Scientist: The site has an isoleucine exposed on a helix, between a leucine and a tyrosine, with charged residues around them. It belongs to an HPt domain-containing protein from Endozoicomonas.

The target sequence is: MLDLTNLQQITDGNRAMLNSLLSEFVRTTDSDLKDLANAVSSQQKDLITRLSHRIKGAASIVGASELAELTGELETKGKQAHPDDSSELLNKIIDCYNDVSKEIDLYK

The starting nanobody is: QVQLQESGGGLVQAGGSLRLSCATSTHLSDIGSIAWFRQAPGKEREFVAVLLLRIDFTDYANSVKNRFTISRDNAKNTVYLQMNSLKPEDTAVYYCAASNRSFWSDDSSKYANWGQGTQVTVSS

Folding the sequences together gives this model.
């Protein structure tokens, strides 16, 4: 679920600029999630933490609050000495992002 | 509801190669994930490979890593399984399966839509 209030305020109602920011969000997040999935698969804790933090920040800006929450959870797990069940949380993140990206496509 | 149709199976000698195709009735952009499973006679269905279509992520069962490659052609609404260095143990009916949600899962119950299967037979 997207809440575009923040982006609409930042762009002052400029629909072309809003769509450009949403398109950039999708482009960069597609890439970051692929890198995150690989980092989880290879158990690279530092990379998991950094990528989760980056996606969380981007999700917060575009108003994808559930995606931001889930990536924040994965960021916290990446800092733990013995992270468990990261792949289940990753599946929730990817599934949530799929819903967000479809909503963006319908909006634009 | 997406429909799936496998093709490309057949008889091949050990060490050979085959490419399986999974044609979908909808654009691949409408599908969350596509996985390949296989079932040998008298055995349970087992996971082979998965493609998460949105982010283009792939993963494989340990038994096929470095021999099998999953890929796609968006223009043809088709996902492929390239199978190299085939062994008699790879003999099975191969199925493609789809979920409308993006799942990194080797659990067949997570996939709602299934093809009819294509037979692969590897002779020694």
């Amino acid at each position: 679920m997207l809440d575009l209030t923040n982006l609409q305020q930042i762009t002052d109602g400029n629909r072309a600029m809003l769509n450009s920011l949403l398109s950039e969000f999708v482009r960069t997040t597609d890439s970051d999630l692929k890198d995150l999935a690989n980092a989880v698969s290879s158990q690279q804790k530092d990379l998991i933490t950094r990528l989760s933090h980056r996606i969380k920040g981007a999700a917060s800006i575009v108003g994808a609050s559930e995606l931001a929450e889930l990536t924040g959870e994965l960021e916290t797990k990446g800092k733990q000495a013995h992270p468990d069940d990261s792949s289940e949380l990753l599946n929730k993140i990817i599934d949530c992002y799929n819903d967000v990206s479809k909503e963006i496509d319908l909006y634009k | 509801q997406v429909q799936l149709q496998e093709s490309g199976g057949g008889l091949v000698q050990a060490g050979g190669s085959l490419r399986l195709s999974c044609a979908t009735s909808t654009h691949l952009s409408d599908i969350g994930s596509i996985a390949w499973f296989r079932q040998a006679p008298g055995k349970e269905r087992e996971f082979v490979a998965v493609l998460l279509l949105r982010i283009d992520f792939t993963d494989y069962a340990n038994s096929v890593k470095n021999r099998f490659t999953i890929s796609r052609d968006n223009a043809k609404n088709t996902v492929y399984l390239q199978m190299n260095s085939l062994k008699p143990e790879d003999t099975a009916v191969y199925y493609c399966a789809a979920s409308n949600r993006s799942f990194w899962s080797d659990d067949s119950s997570k996939y709602a839509n299934w093809g009819q299967g294509t037979q692969v037979t590897v002779s020694s």

Numbering runs sequentially along each chain, rather than by an antibody scheme. How do the two meet?

Colleague: All structures and outcomes here are model predictions, so experiments might show something different. In the binder's CDR2, Leu52 and Ile55 cover that isoleucine, target Ile94, and Ile55 also reaches Leu33 and Tyr97. Binder Arg54 and Asp56 form salt bridges with target Asp30 and Lys34. In CDR3, Arg101 pairs with target Asp95 and Asp99, while Trp104 lies against Ser87 and Leu90.

Scientist: With that design as the incumbent, what does I55F+R101E+S102K do?

Colleague: It scores far below, with no reliable placement on the target. Phe may crowd the space Ile55 fills, and Glu101 puts a negative charge where Arg meets two target aspartates. Ser102 only grazes the target. The edits' effects can't be separated.

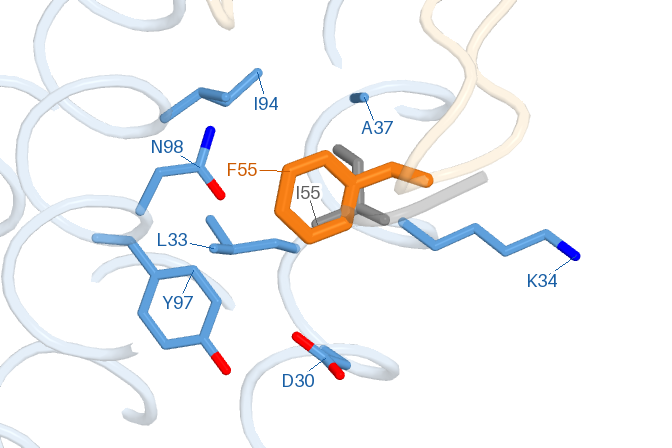
I55F near target Leu33, Ile94 and Tyr97, with the old side chain gray, the new one orange and target residues blue. In every panel, a dashed line is a polar contact in that particular model; the text goes by what most predictions agree on, which may be fewer bonds.

Scientist: And I55W+R101H?

Colleague: Predicted affinity decreases sharply, and the pose is uncertain. Trp is much bulkier than Ile, while the shorter, mostly neutral His is unlikely to replace Arg's salt bridges. Either could matter.

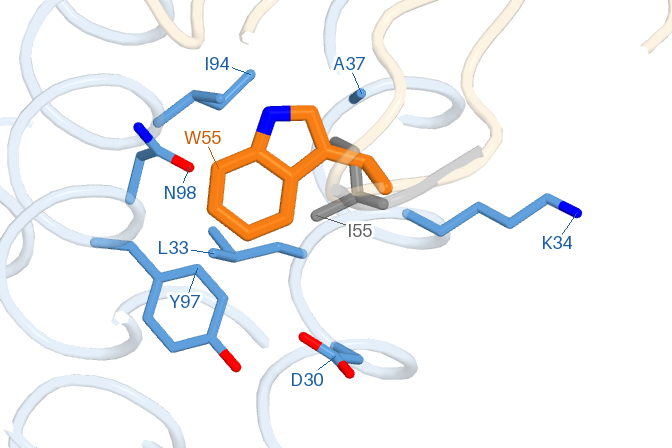
I55W overlaid on the incumbent's pose, near target Leu33, Ile94 and Tyr97.

Scientist: What about S29A, in CDR1?

Colleague: The prediction is essentially unchanged, so the incumbent stays. Neither Ser nor Ala holds a lasting contact with the target.

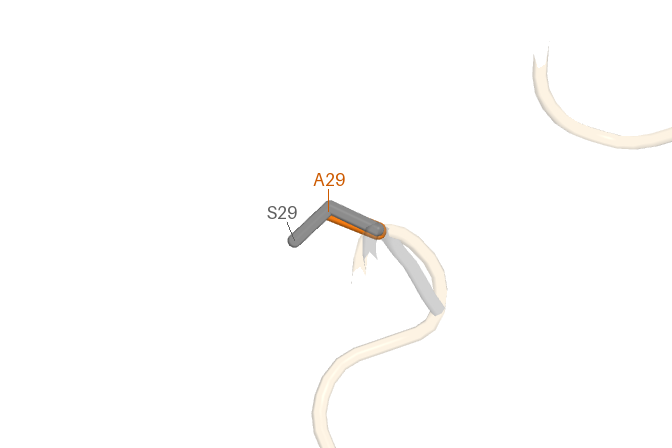
S29A, with no target residue close enough to draw.

Scientist: How does I55D fare?

Colleague: It comes out far behind in the prediction, without a dependable pose. Asp probably suffers from bringing a negative charge onto a greasy patch beside target Asp30.

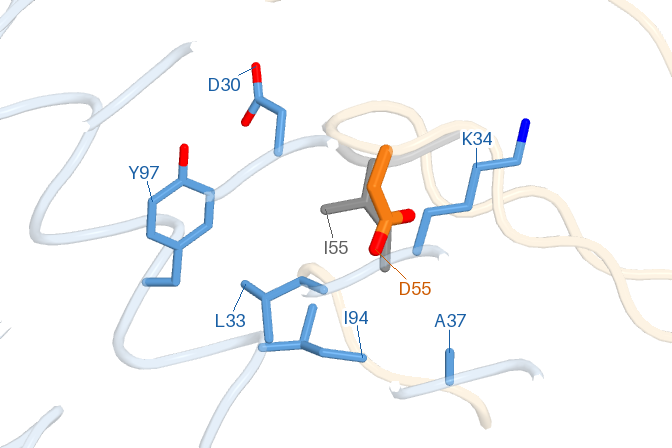
I55D overlaid on the incumbent's pose, near target Asp30, Leu33 and Ile94.

Scientist: And I55A+N100Y+R101L?

Colleague: The predicted effect is strongly negative, and no convincing complex forms. Ala offers less surface than Ile, Leu cannot make salt bridges, and Tyr adds bulk where Asn100 just brushes target Asn98 and Lys102. Any of these may contribute.

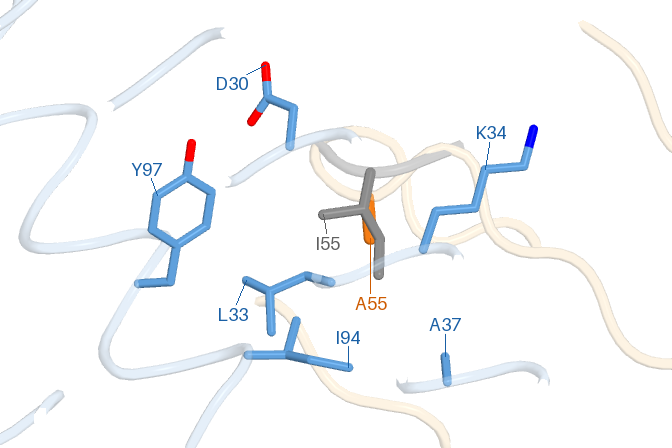
I55A overlaid on the incumbent's pose, near target Leu33, Ile94 and Tyr97.

Scientist: What happens with F57Y, in CDR2?

Colleague: Predicted affinity increases, and this mutant becomes the incumbent. Phe touches target Ala37 and Asn38, whereas Tyr keeps only Ala37. Elsewhere, binder Arg54 reaches target Ser101, and binder Ser102 gains backbone hydrogen bonding with Asp95. The hydroxyl shows no partner, so the benefit may be indirect.

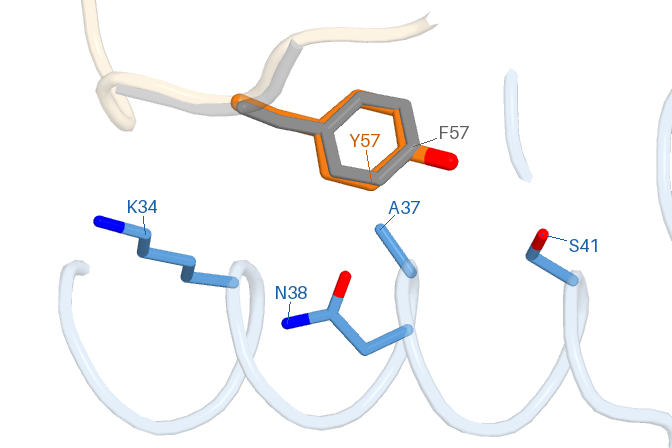
F57Y beside target Ala37 and Asn38.

Scientist: From there, I55W+Y57V+R101G?

Colleague: That scores far below the incumbent, with its placement unresolved. It enlarges residue 55, removes the ring lying on target Ala37 and deletes the side chain paired with Asp95, so the cause is ambiguous.

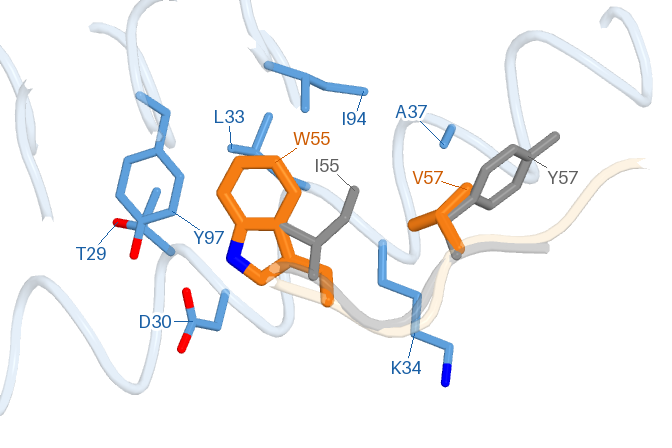
I55W and Y57V overlaid on the incumbent's pose, near target Leu33, Ala37 and Ile94.

Scientist: How about D56E+R101H?

Colleague: It comes out behind in the prediction. Asp56 has a salt bridge and a backbone hydrogen bond to target Lys34, which the longer Glu hardly reaches. His101 touches and hydrogen-bonds to target Asp95 but loses the salt bridge. Weaker charge pairing is a plausible cost.

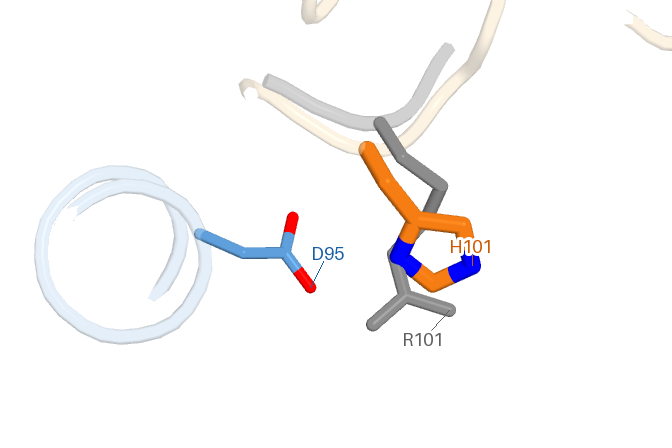
R101H beside target Asp95.

Scientist: And Y57M alone?

Colleague: Predicted affinity drops steeply, and the pose becomes unreliable. Flexible Met may cover target Ala37 less well than a flat ring does.

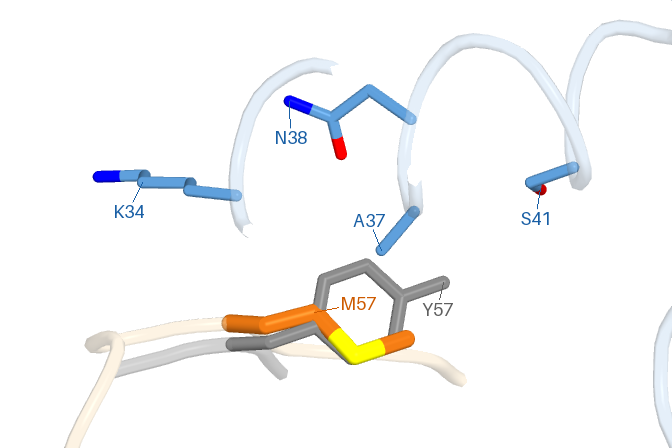
Y57M near target Ala37 and Asn38.

Scientist: What of R54S+Y57F+R101K?

Colleague: The predicted effect is heavily negative, with no trustworthy pose. Ser is too short and lacks the charge for Arg54's salt bridge to target Asp30. Phe57 undoes the earlier gain, and Lys101 keeps the charge but changes its geometry. None is isolated here.

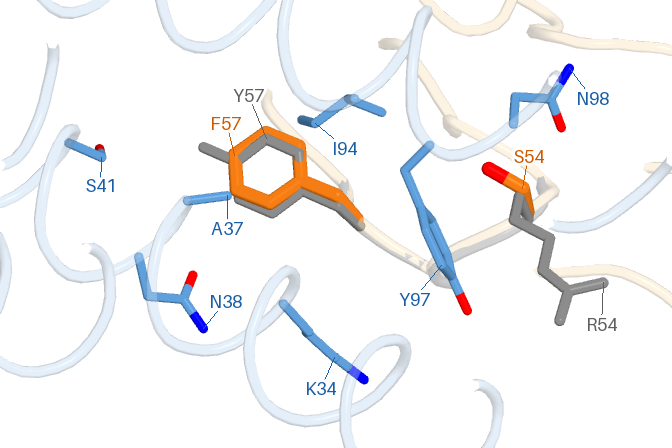
R54S and Y57F overlaid on the incumbent's pose, near target Ala37, Asn38 and Tyr97.

Scientist: What does G32L+S102G give?

Colleague: It scores above the incumbent and replaces it. In CDR1, Leu32 rests against target Ile94 and Asn98, where Gly made no lasting contact. Gly102 gives up Ser's contact with Asn98 but retains a backbone hydrogen bond to Asp95. The backbone bond to target Asn91 passes from binder Trp104 to Phe103, and Ile55 leaves Ile94 and Tyr97. The loops seem to resettle, and the credit belongs to the pair.

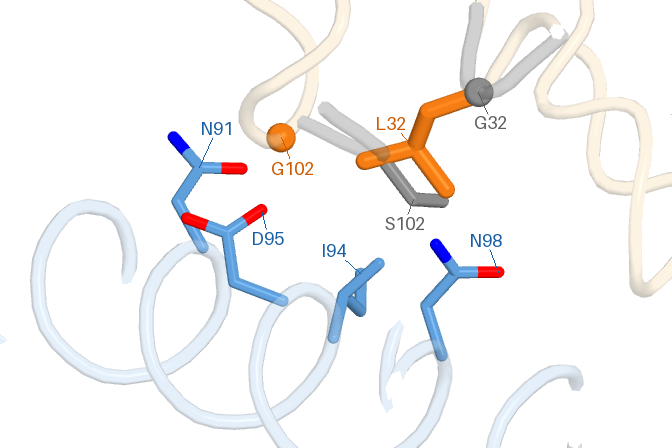
S102G and G32L near target Asn91, Ile94, Asp95 and Asn98.

Scientist: Then L32Y+R101H+W104T?

Colleague: This mutant falls far behind in the prediction and has no credible placement. Leu32's contact with target Ile94, Arg101's with Asp95 and Trp104's with Asn91 are all disturbed at once, perhaps too much change along one helix.

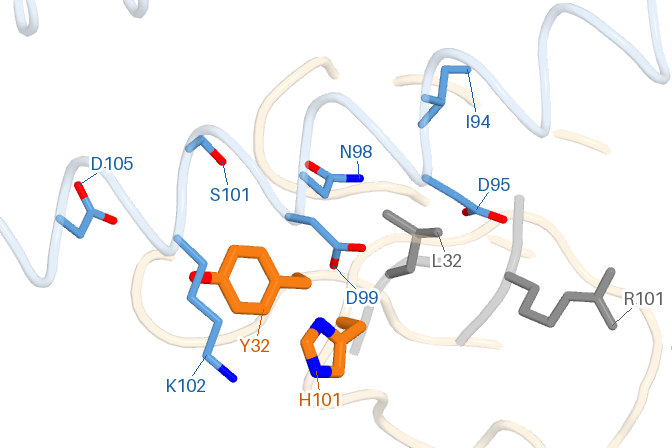
L32Y and R101H near target Ile94, Asp95 and Asn98.

Scientist: And L32Y+N100M?

Colleague: Predicted affinity decreases greatly. Tyr32 touches target Ile94 and Asp95 and hydrogen-bonds to Asn91, and binder Ile55 regains Ile94. But binder Leu52 loses Ile94, and Phe103 loses its bond to Asn91. Residue 100 stays off the target, so I suspect the ring displaces its neighbours, though Met could alter the loop.

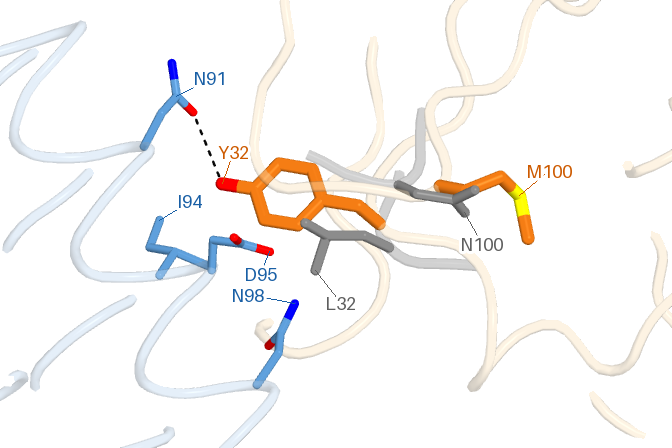
L32Y and N100M near target Asn91, Ile94 and Asp95.

Scientist: What about D59R, in CDR2?

Colleague: It scores far below. Asp59 only skims target Ser41, and Arg finds no stable partner. Binder Leu32 loses Ile94, and Trp104 bonds to Asn91 in place of Phe103. These contacts don't readily explain so large a drop.

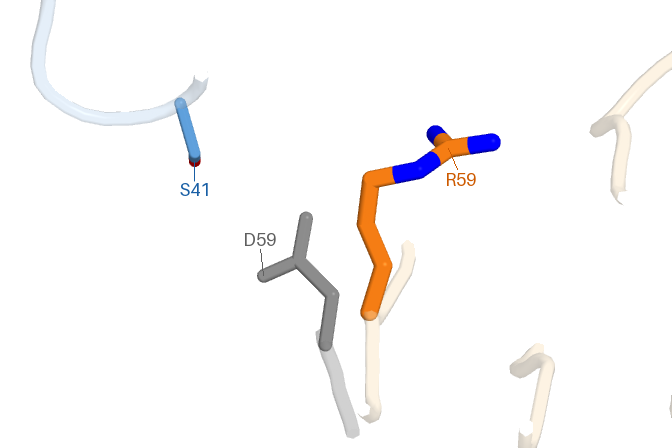
D59R near target Ser41.

Scientist: How does L32T+I55Q+F103Y do?

Colleague: The predicted effect is positive, making this the incumbent. Thr32 touches the target more lightly than Leu, while Tyr103 lies against target Leu90 and Ile94 and keeps the backbone bond to Asn91. Gln55 retains Leu33, trades Asp30 for Lys34 and hydrogen-bonds to Asn98. Binder Arg54 now also leans on Asp30. Gln's carbon chain and uncharged polar tip may suit this mixed surface, but no edit earns the credit alone.

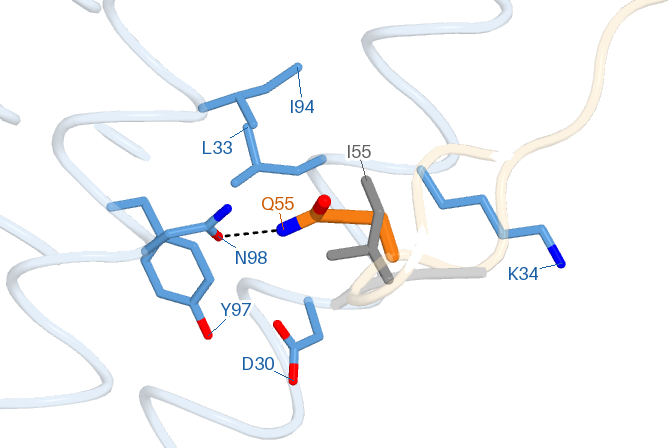
I55Q near target Leu33, Lys34 and Asn98.

Scientist: And L52F?

Colleague: It lands far behind in the prediction. Leu touches just target Ile94, while Phe also reaches Asn91 and Asp95, but the pose shifts. Binder Gln55 leaves Leu33 and Lys34 for Ile94, Tyr57 meets Leu90, and Arg54 no longer leans on Asp30. The larger ring seems to push CDR2 out of place.

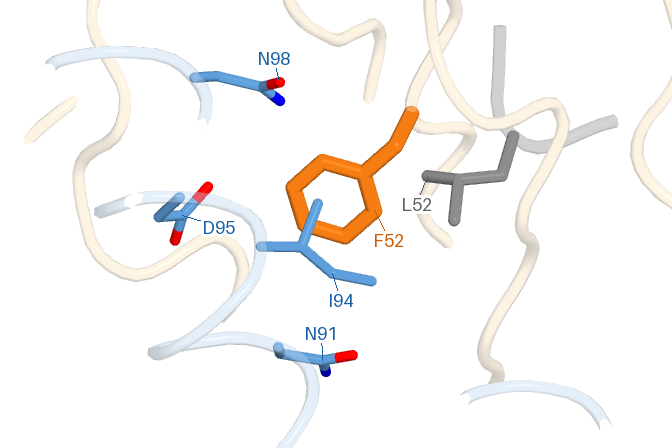
L52F near target Asn91, Ile94 and Asp95.

Scientist: What happens with T32S+Y103W?

Colleague: Predicted affinity falls sharply, leaving the pose in doubt. Trp may be too large for Tyr's place against target Leu90 and Ile94, though Thr32's lost methyl could also matter.

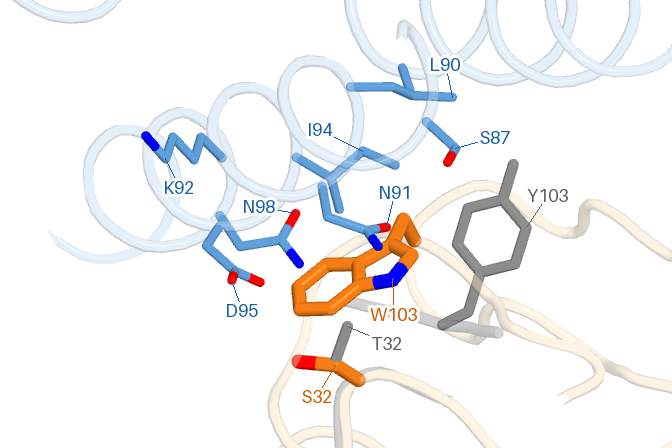
Y103W and T32S overlaid on the incumbent's pose, near target Leu90, Asn91 and Ile94.

Scientist: And S29T?

Colleague: The predicted effect is strongly negative. Ser29 now grazes target Lys102, whereas Thr has no lasting contact. The pose moves, and binder Gln55 loses its bond to Asn98 while Tyr103 loses Leu90. Since Ala is neutral in the starting design, branching may be disturbing CDR1, but that is only an inference.

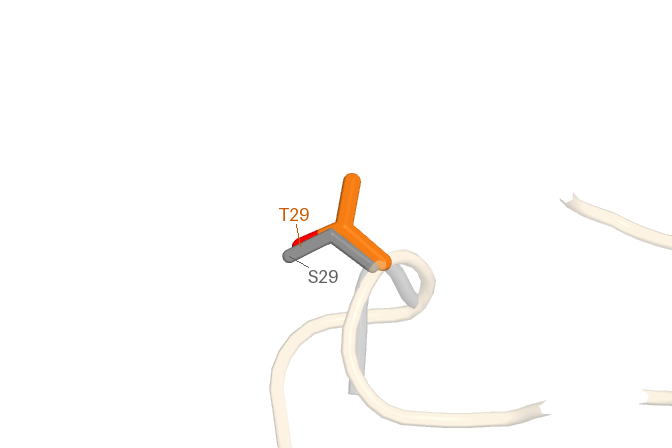
S29T with the old binder laid onto the new pose and no target residue close enough to draw.

Scientist: How about Y57M+N100T?

Colleague: It scores below the incumbent. Met keeps Tyr's present contacts with target Ala37 and Asn38, while Thr100 loses Asn's faint touch on Asp95. The result agrees with the earlier preference for a ring at 57, though Thr may share the cost.

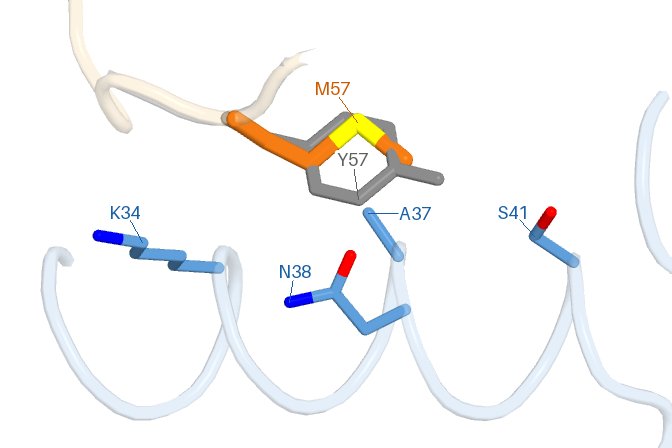
Y57M beside target Ala37 and Asn38.

Scientist: Which design is best overall?

Colleague: The one carrying G32T+I55Q+F57Y+S102G+F103Y. It comes out far ahead of the start in the prediction, with a confidently modelled interface.

Its sequence is: QVQLQESGGGLVQAGGSLRLSCATSTHLSDITSIAWFRQAPGKEREFVAVLLLRQDYTDYANSVKNRFTISRDNAKNTVYLQMNSLKPEDTAVYYCAASNRGYWSDDSSKYANWGQGTQVTVSS

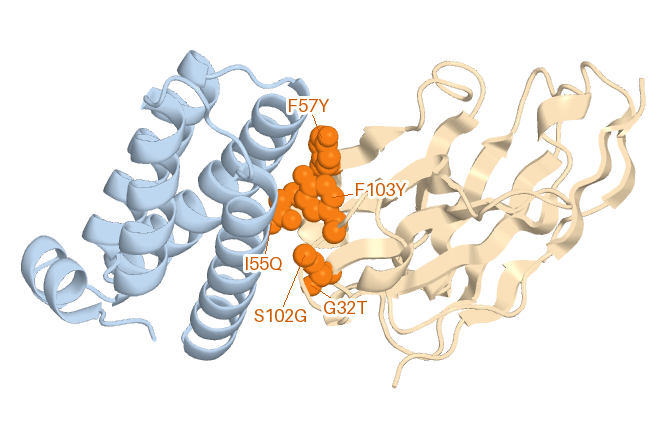
The whole final complex, with the target pale blue, the binder pale orange and side chains differing from the start as orange spheres.

Scientist: So what does this target want from a binder?

Colleague: The predictions favor covering target Ile94 and Leu90 with binder Leu52 and Tyr103, and laying Tyr57 against Ala37 and Asn38. At binder 55 they favor an uncharged, medium-sized side chain, with Gln spanning target Leu33, Lys34 and Asn98. Around that core, the best design keeps Arg54 paired with target Asp30, Asp56 at Lys34 and Arg101 against Asp95. Binder Gly102 and Tyr103 add backbone hydrogen bonds to Asp95 and Asn91.

The predictions disfavor Phe at binder 52, Asp at 55, Met at 57, and even the peripheral edits S29T and D59R. Mutants that replace Arg101 or put a ring at 32 or 55 also fall behind, though always with other edits present. Extra contacts from a bigger side chain seem to help little when they dislodge the rest of the interface.